# Editing a minibinder against UPF0235 protein DRH90_22000

The target is the bacterial UPF0235 protein DRH90_22000, possibly one domain of it: MLKIDADKIGLKFNIYVQPRSSRNQVVGLHGDALKVKIKAPPVEGAANKMCIAVLAKALNVPKSAVEIVSGHSARTKRLLIQTARVDDTDKEIKRIKMAIRSLGSAQK

The starting binder has 83 residues: MFDEYDERAIALNFRLFTEKFSKEEQDRIINEIISLLREMKKKAGGDRRFRKEKRFSLDFLMDFAKKAGKYEKYEKELRELAQ

Structure prediction before any mutation:
Amino acid sequence: MLKIDADKIGLKFNIYVQPRSSRNQVVGLHGDALKVKIKAPPVEGAANKMCIAVLAKALNVPKSAVEIVSGHSARTKRLLIQTARVDDTDKEIKRIKMAIRSLGSAQK
Amino acid sequence: MFDEYDERAIALNFRLFTEKFSKEEQDRIINEIISLLREMKKKAGGDRRFRKEKRFSLDFLMDFAKKAGKYEKYEKELRELAQ
Repeated sequence: MLKIDADKIGLKFNIYVQPRSSRNQVVGLHGDALKVKIKAPPVEGAANKMCIAVLAKALNVPKSAVEIVSGHSARTKRLLIQTARVDDTDKEIKRIKMAIRSLGSAQK
Repeated sequence: MFDEYDERAIALNFRLFTEKFSKEEQDRIINEIISLLREMKKKAGGDRRFRKEKRFSLDFLMDFAKKAGKYEKYEKELRELAQ
């Protein structure tokens, strides 16, 4: 279900944002999108920044590596983990992919 | 180190958006974030990676300040930090 597209620019995947949650957490799927729970109200700029911060921590990558490439005003957003902003080795890219898939496999 | 300051600045930004604070409490928290950003800027020197991490939390704070009607109050300090 979760689709991770990889190319020279980086790793792309969809997220589904659930605002007004009791905690900030990346866990599970909504359809083919990684579910991201945030405490923030649905204020577009703040919600997007909270998603970036929560995802960066969950994936152990710099916040600067995480970019929303589309869906800035939508609950379903397209994310990019930029190769230029992480250690661009096969090992690190594989770790990040596995981390994304692991978060999608977690229930709740 | 840089990660410690960055994590605290993000946590305070989250609190500003998610919790109810008086105008005075907001000012205290904003000033604490500004202090953290100043320390990050000082320790980063010319390191582009750390400047970008500082910029994230600065932009986060600018979003709150605009929403709360406080941007003009802090504009000089925020502009200085953006350099």

The site spans the target's helical stretch from A46 to V54, its K63 and S64, and neighbouring loops. The binder faces it with helices 1 and 3. All structures and binding effects here are computed, not measured.

Each trial edits the parent, the best design so far. Residues belong to the binder unless marked as the target's.

## The aromatic patch and its polar border

Trial 1. What consequence does F14W+E53N have for binding?

Prediction: Binding becomes much weaker, with no reliable pose. In the parent, F14 rests on target M50 and V54, while E53 forms a salt bridge with target K63 and hydrogen bonds to S64 and the backbone of both. Tryptophan may crowd the first spot, and asparagine is short and uncharged for the second.

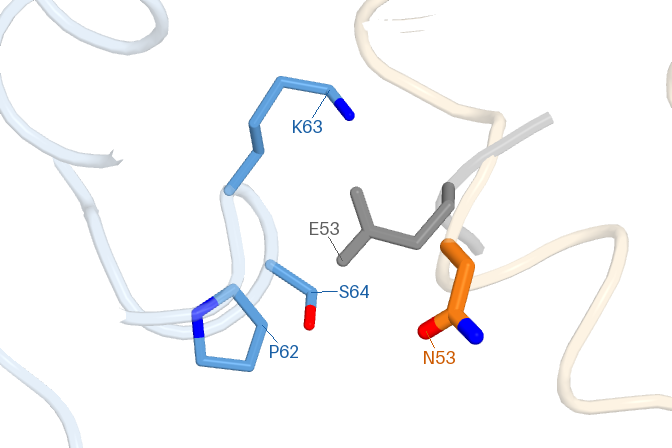
E53N is overlaid on the parent's pose by target P62, K63 and S64, with the old side chain gray, the new orange and target residues blue. Throughout, dashed lines are the polar contacts of just the one model drawn; some don't hold up in repeat predictions, and the text doesn't count them.

Trial 2. True or false: F17L+D63E weakens binding.

Prediction: True, and greatly; the complex is no longer modelled with confidence. F17 covers target A46 and M50, and D63 pairs with target K49. Both edits keep their chemical class, so shape or reach may matter.

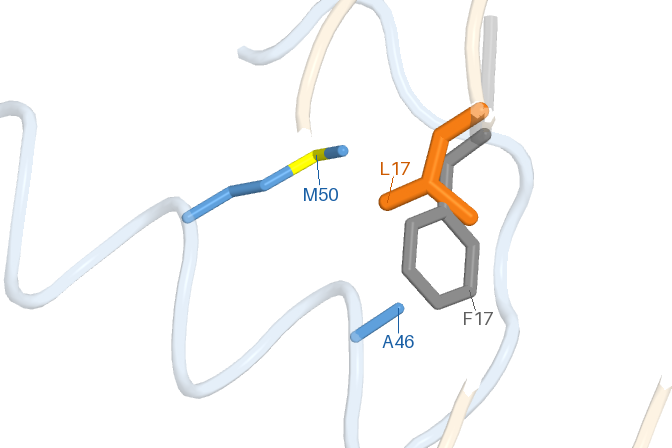
F17L is overlaid near target A46 and M50.

Trial 3. In which direction does E53V+F60D move binding?

Prediction: Steeply downward, leaving the pose uncertain. Valine cannot make E53's polar bonds, and aspartate puts charge where F60 lies against target A46, K49 and M50. Either could be costly.

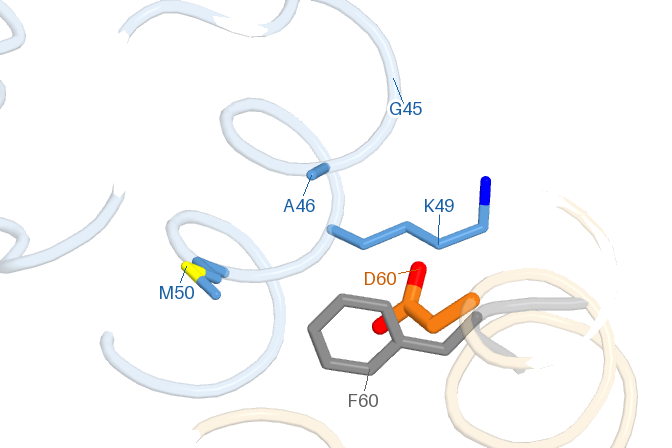
F60D is overlaid near target G45, A46, K49 and M50.

Trial 4. Does F17W+E53Q+K67M bind better than the parent?

Prediction: No, far worse, with no dependable placement. Glutamine keeps E53's length but not its charge, tryptophan enlarges the ring beside target A46, and K67 only grazed target V43. Their effects cannot be separated.

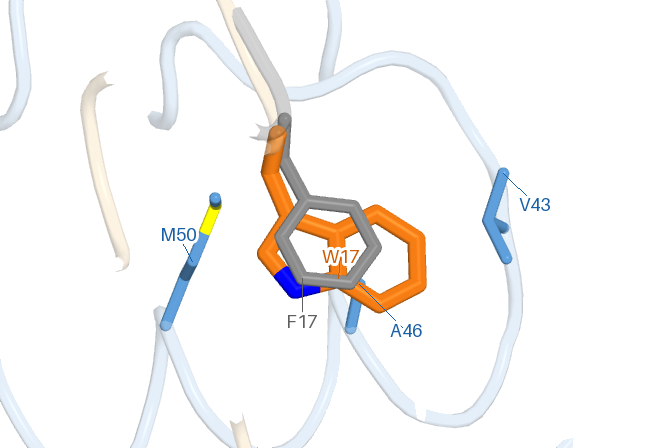
F17W is overlaid near target V43, A46 and M50.

## The two ends of helix 3

Trial 5. How should R49Y+K67R rank against the parent?

Prediction: Above it, so this becomes the parent. R49 had no stable contact, whereas Y49 lies against target P62, and R67 now packs against target V43. Aromatic rings suit proline, and arginine offers a broad, flat tip, so either contact may help.

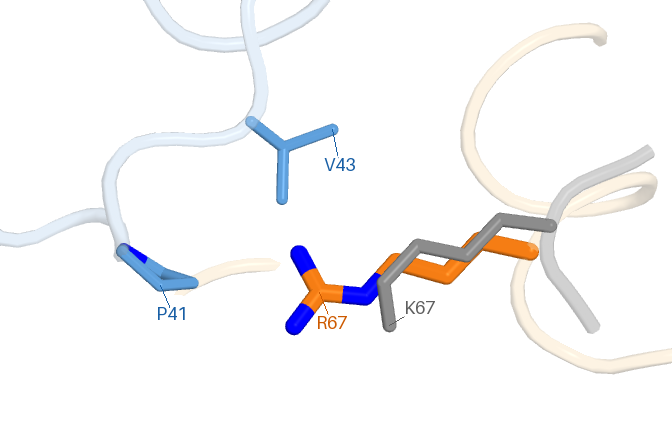
K67R is shown with target P41 and V43.

Trial 6. How does D6Y+F17M+E53A affect recognition of the target?

Prediction: Recognition suffers badly, and no clear pose emerges. D6 and E53 both form salt bridges to target K63, and neither replacement can. Methionine also removes the ring over target A46 and M50.

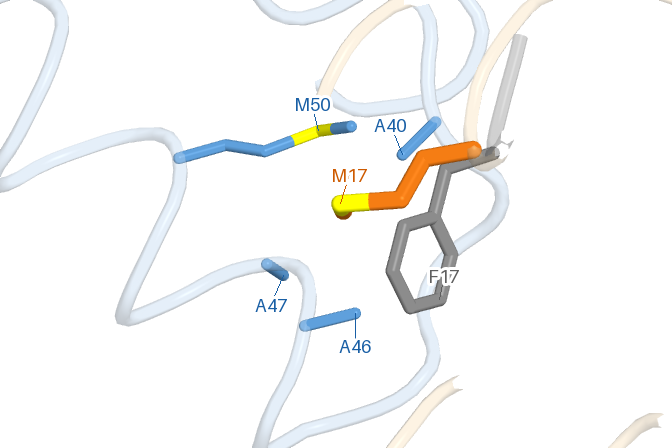
F17M is overlaid near target A40, A46, A47 and M50.

Trial 7. What does F2M+Y49F do to binding?

Prediction: Binding becomes far weaker, without a trustworthy pose. F2 merely brushes target N60 and V61, and phenylalanine keeps the ring that meets target P62. The contacts do not explain so large a loss.

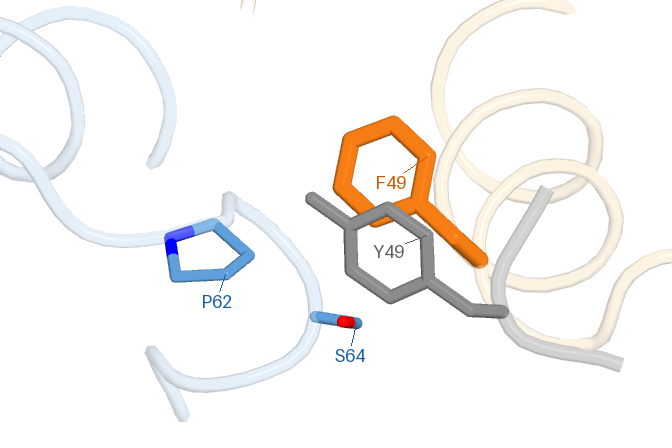
Y49F is overlaid near target P62 and S64.

Trial 8. True or false: D6S+Y49K+K52G makes a weaker binder.

Prediction: True, by a wide margin, and its placement is unresolved. The edits remove a charge partner of target K63, the ring on target P62 and the side chain against target S64. Glycine might relieve repulsion between K52 and target R85, but it also tends to destabilise helices.

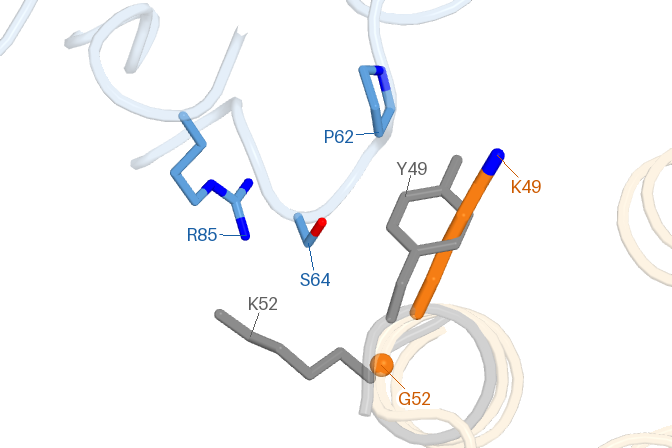
K52G and Y49K are overlaid near target P62, S64 and R85.

## The face around target K49 and M50

Trial 9. Which way does binding shift with D59S+D63Y+R67Q?

Prediction: Downward, plainly though less severely, again with an uncertain pose. D63 pairs with target K49, which D59 just reaches, so two acids vanish from around that lysine. Glutamine also shortens the side chain resting on target V43.

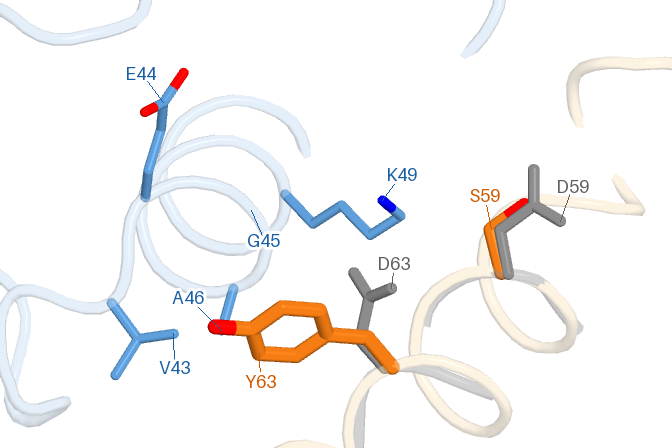
D63Y and D59S are overlaid near target V43, E44, G45, A46 and K49.

Trial 10. Is F56L+F60E a better binder than the parent?

Prediction: No, a much poorer one, with no convincing pose. F56 spans target K49, I52, A53 and K63, a surface leucine probably covers less well. Glutamate could pair with target K49, but is a poor match for target M50, which F60 also touches.

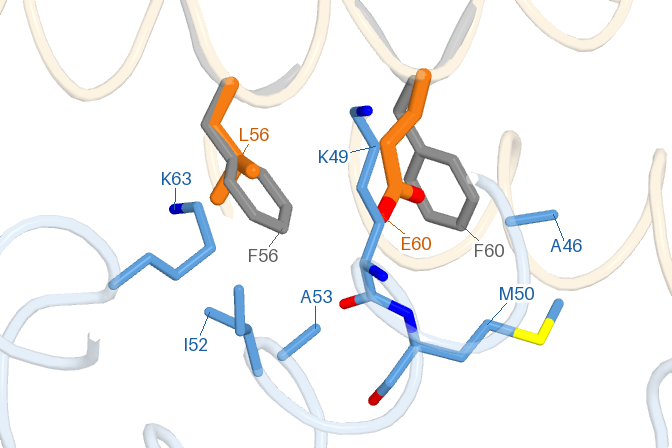
F56L and F60E are overlaid near target A46, K49, M50, I52, A53 and K63.

Trial 11. Where does F14L+D59S rank against the parent?

Prediction: Far below, and it docks unreliably. F14 here contacts target M50 and A53, while D59 is peripheral. Trial 9 included D59S and lost less, which casts suspicion on the smaller leucine without proving it responsible.

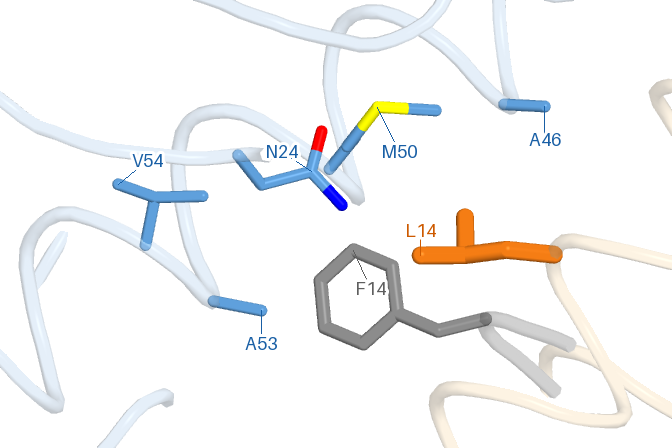
F14L is shown with target N24, A46, M50, A53 and V54.

Trial 12. What happens to recognition with E53S+F60Y+D63N?

Prediction: It suffers heavily, and the pose is in doubt. Serine and asparagine cannot keep the salt bridges to target K63 and K49, respectively. Tyrosine adds a hydroxyl to the ring beside target K49 and M50, perhaps an awkward fit.

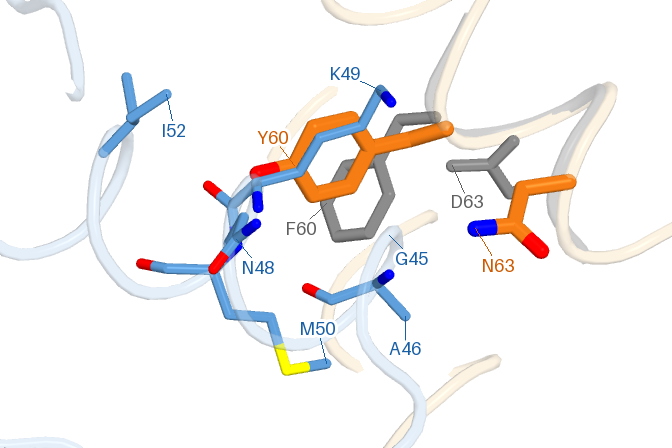
F60Y and D63N are overlaid near target G45, A46, N48, K49, M50 and I52.

## Helix 1 and the outer surface

Trial 13. What consequence does R15K+E72K have for binding?

Prediction: Essentially none, and the parent stays. Neither position holds a steady target contact before or after, which probably explains why even a charge reversal on helix 4 is tolerated. Elsewhere, E53 gains contact with target P62 and F17 loses target M50.

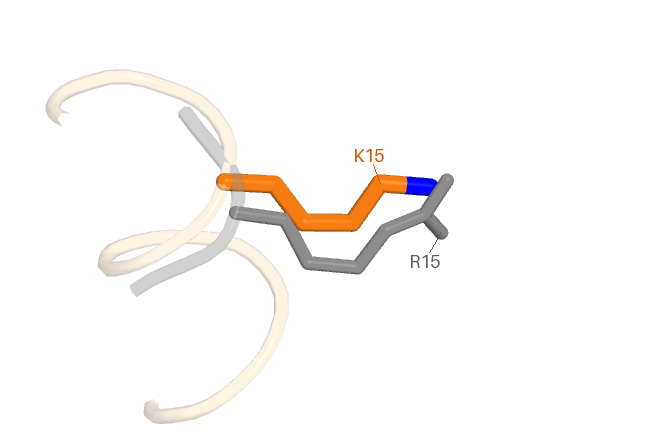
R15K is shown with no target residue close enough to draw.

Trial 14. True or false: D6M+F14H+R67K weakens binding.

Prediction: True, severely, with no settled pose. Methionine cannot form D6's salt bridge to target K63, and histidine brings a polar ring to target M50 and A53. Lysine restores a residue that only skimmed target V43.

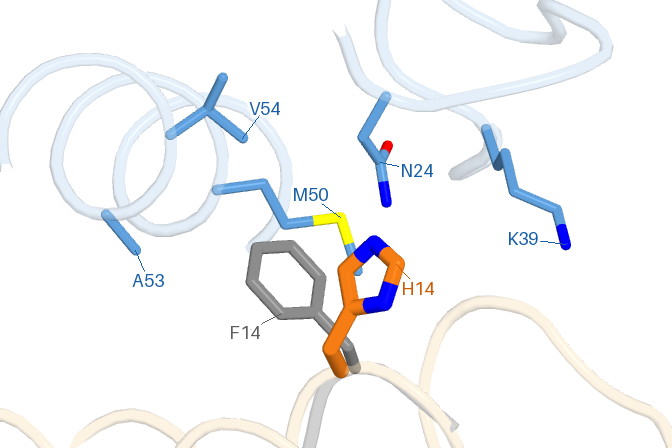
F14H is overlaid near target N24, K39, M50, A53 and V54.

Trial 15. In which direction does F14W+Y49G move binding?

Prediction: Sharply downward, and the model cannot place it confidently. Glycine removes the ring on target P62, while tryptophan adds bulk against target M50 and A53. Larger, smaller and more polar replacements of F14 have all accompanied losses, suggesting a close fit, though none came alone.

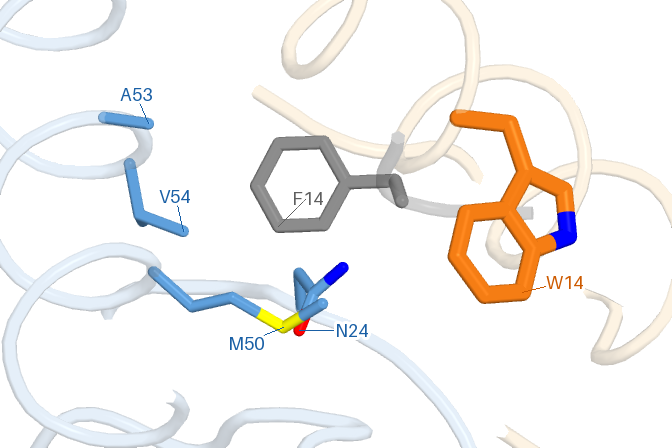
F14W is shown with target N24, M50, A53 and V54.

Trial 16. Does I10M+K43L+K54L bind better than the parent?

Prediction: Yes, and it becomes the parent. M10 packs against target K63 as I10 did, and its flexible chain may suit the lysine's hydrocarbon stem. Positions 43 and 54 have no stable target contact either way, though leucines might steady the binder's helices. E53 gains target P62 and F17 loses target M50, but that also happened in trial 13 without benefit, so the contacts leave this gain unexplained.

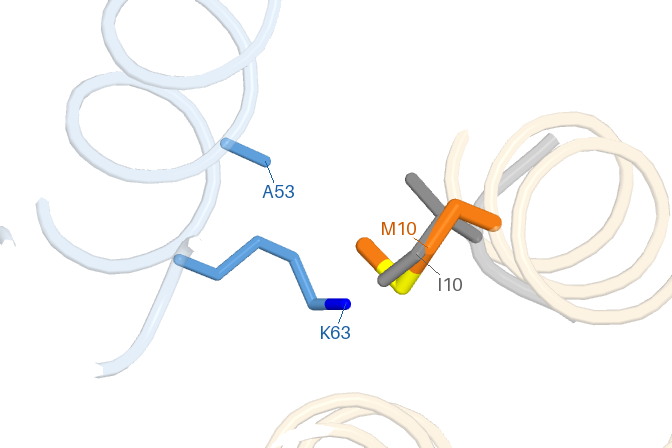
I10M is shown with target A53 and K63.

## Between target K63 and K49

Trial 17. How should E53K+S57T rank against the parent?

Prediction: Far below, lacking a credible pose. S57 scarcely reaches target K63, whereas E53 bonds to it and to target S64. Lysine would turn that attraction into repulsion, making it the likelier cause.

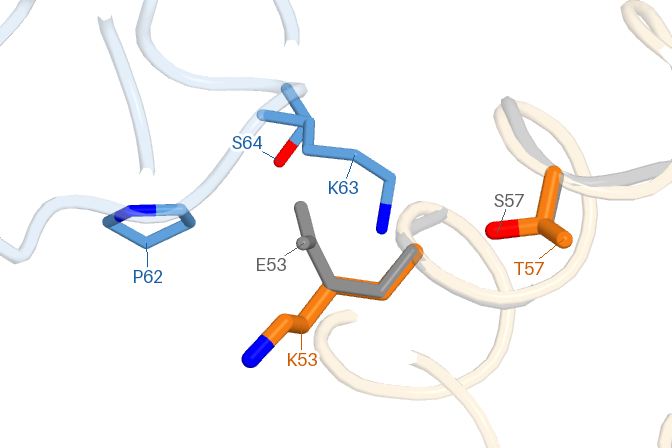
E53K and S57T are overlaid near target P62, K63 and S64.

Trial 18. How does D6M+F60Y affect recognition?

Prediction: Recognition deteriorates greatly, and the placement is unreliable. Target K63 loses D6 as a partner, and the ring against target K49 and M50 gains a hydroxyl. Both edits appeared in earlier losses, but never alone.

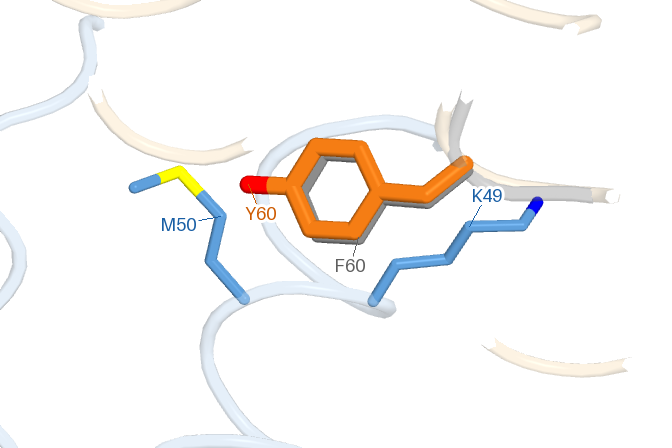
F60Y is overlaid near target K49 and M50.

Trial 19. What does S57V+F60M do to binding?

Prediction: Binding becomes stronger, and both edits are kept. V57, like serine, only grazes target K63. M60 keeps F60's contact with target K49 but gives up target M50, so added contact does not explain the gain. Position 60 evidently needs no ring, and since aspartate, glutamate and tyrosine all accompanied losses, it may prefer a nonpolar side chain.

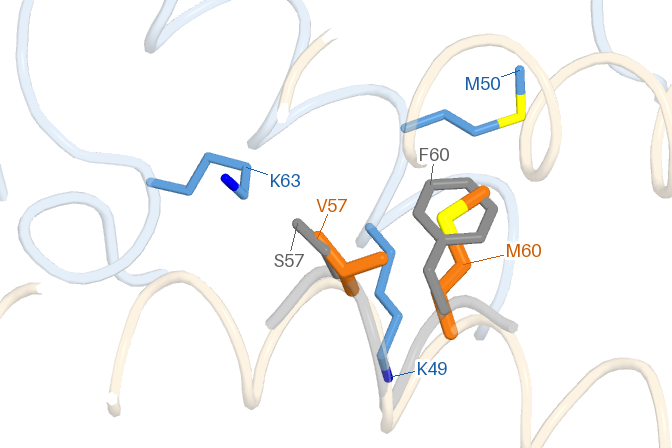
F60M and S57V are shown with target K49, M50 and K63.

## What this target wants from a binder

The best design carries I10M+K43L+R49Y+K54L+S57V+F60M+K67R. It is predicted to bind far better than the start, with a confidently modelled interface.

Its sequence is: MFDEYDERAMALNFRLFTEKFSKEEQDRIINEIISLLREMKKLAGGDRYFRKELRFVLDMLMDFAKRAGKYEKYEKELRELAQ

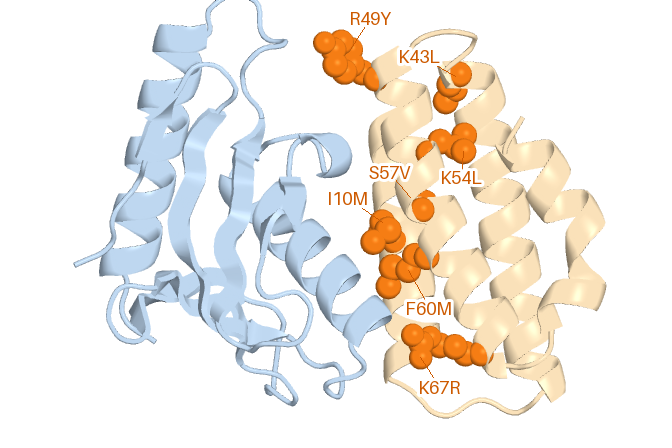
The final complex shows the target in pale blue, the binder in pale orange and the changed side chains as orange spheres.

The predictions favor acids at D6 and E53 around target K63, with E53 also hydrogen bonding to target S64 and the nearby backbone. They favor a nonpolar patch alongside: F14 on target N24, M50, A53 and V54, F17 on target A46, and F56 across target K49, I52, A53 and K63. M10 and M60 supply flexible, nonpolar packing against target K63 and K49, respectively. T18 rests on target K39, A40 and M50, and K52 on target S64.

Y49 and R67 arrived with a predicted gain, though their contacts, like D63's salt bridge, are not among the final model's main ones.

The predictions argue against removing or reversing the charges at 6 and 53, replacing the phenylalanines at 14, 17 and 56, or putting polar groups at 60. Every trial combined edits, so each preference remains an inference.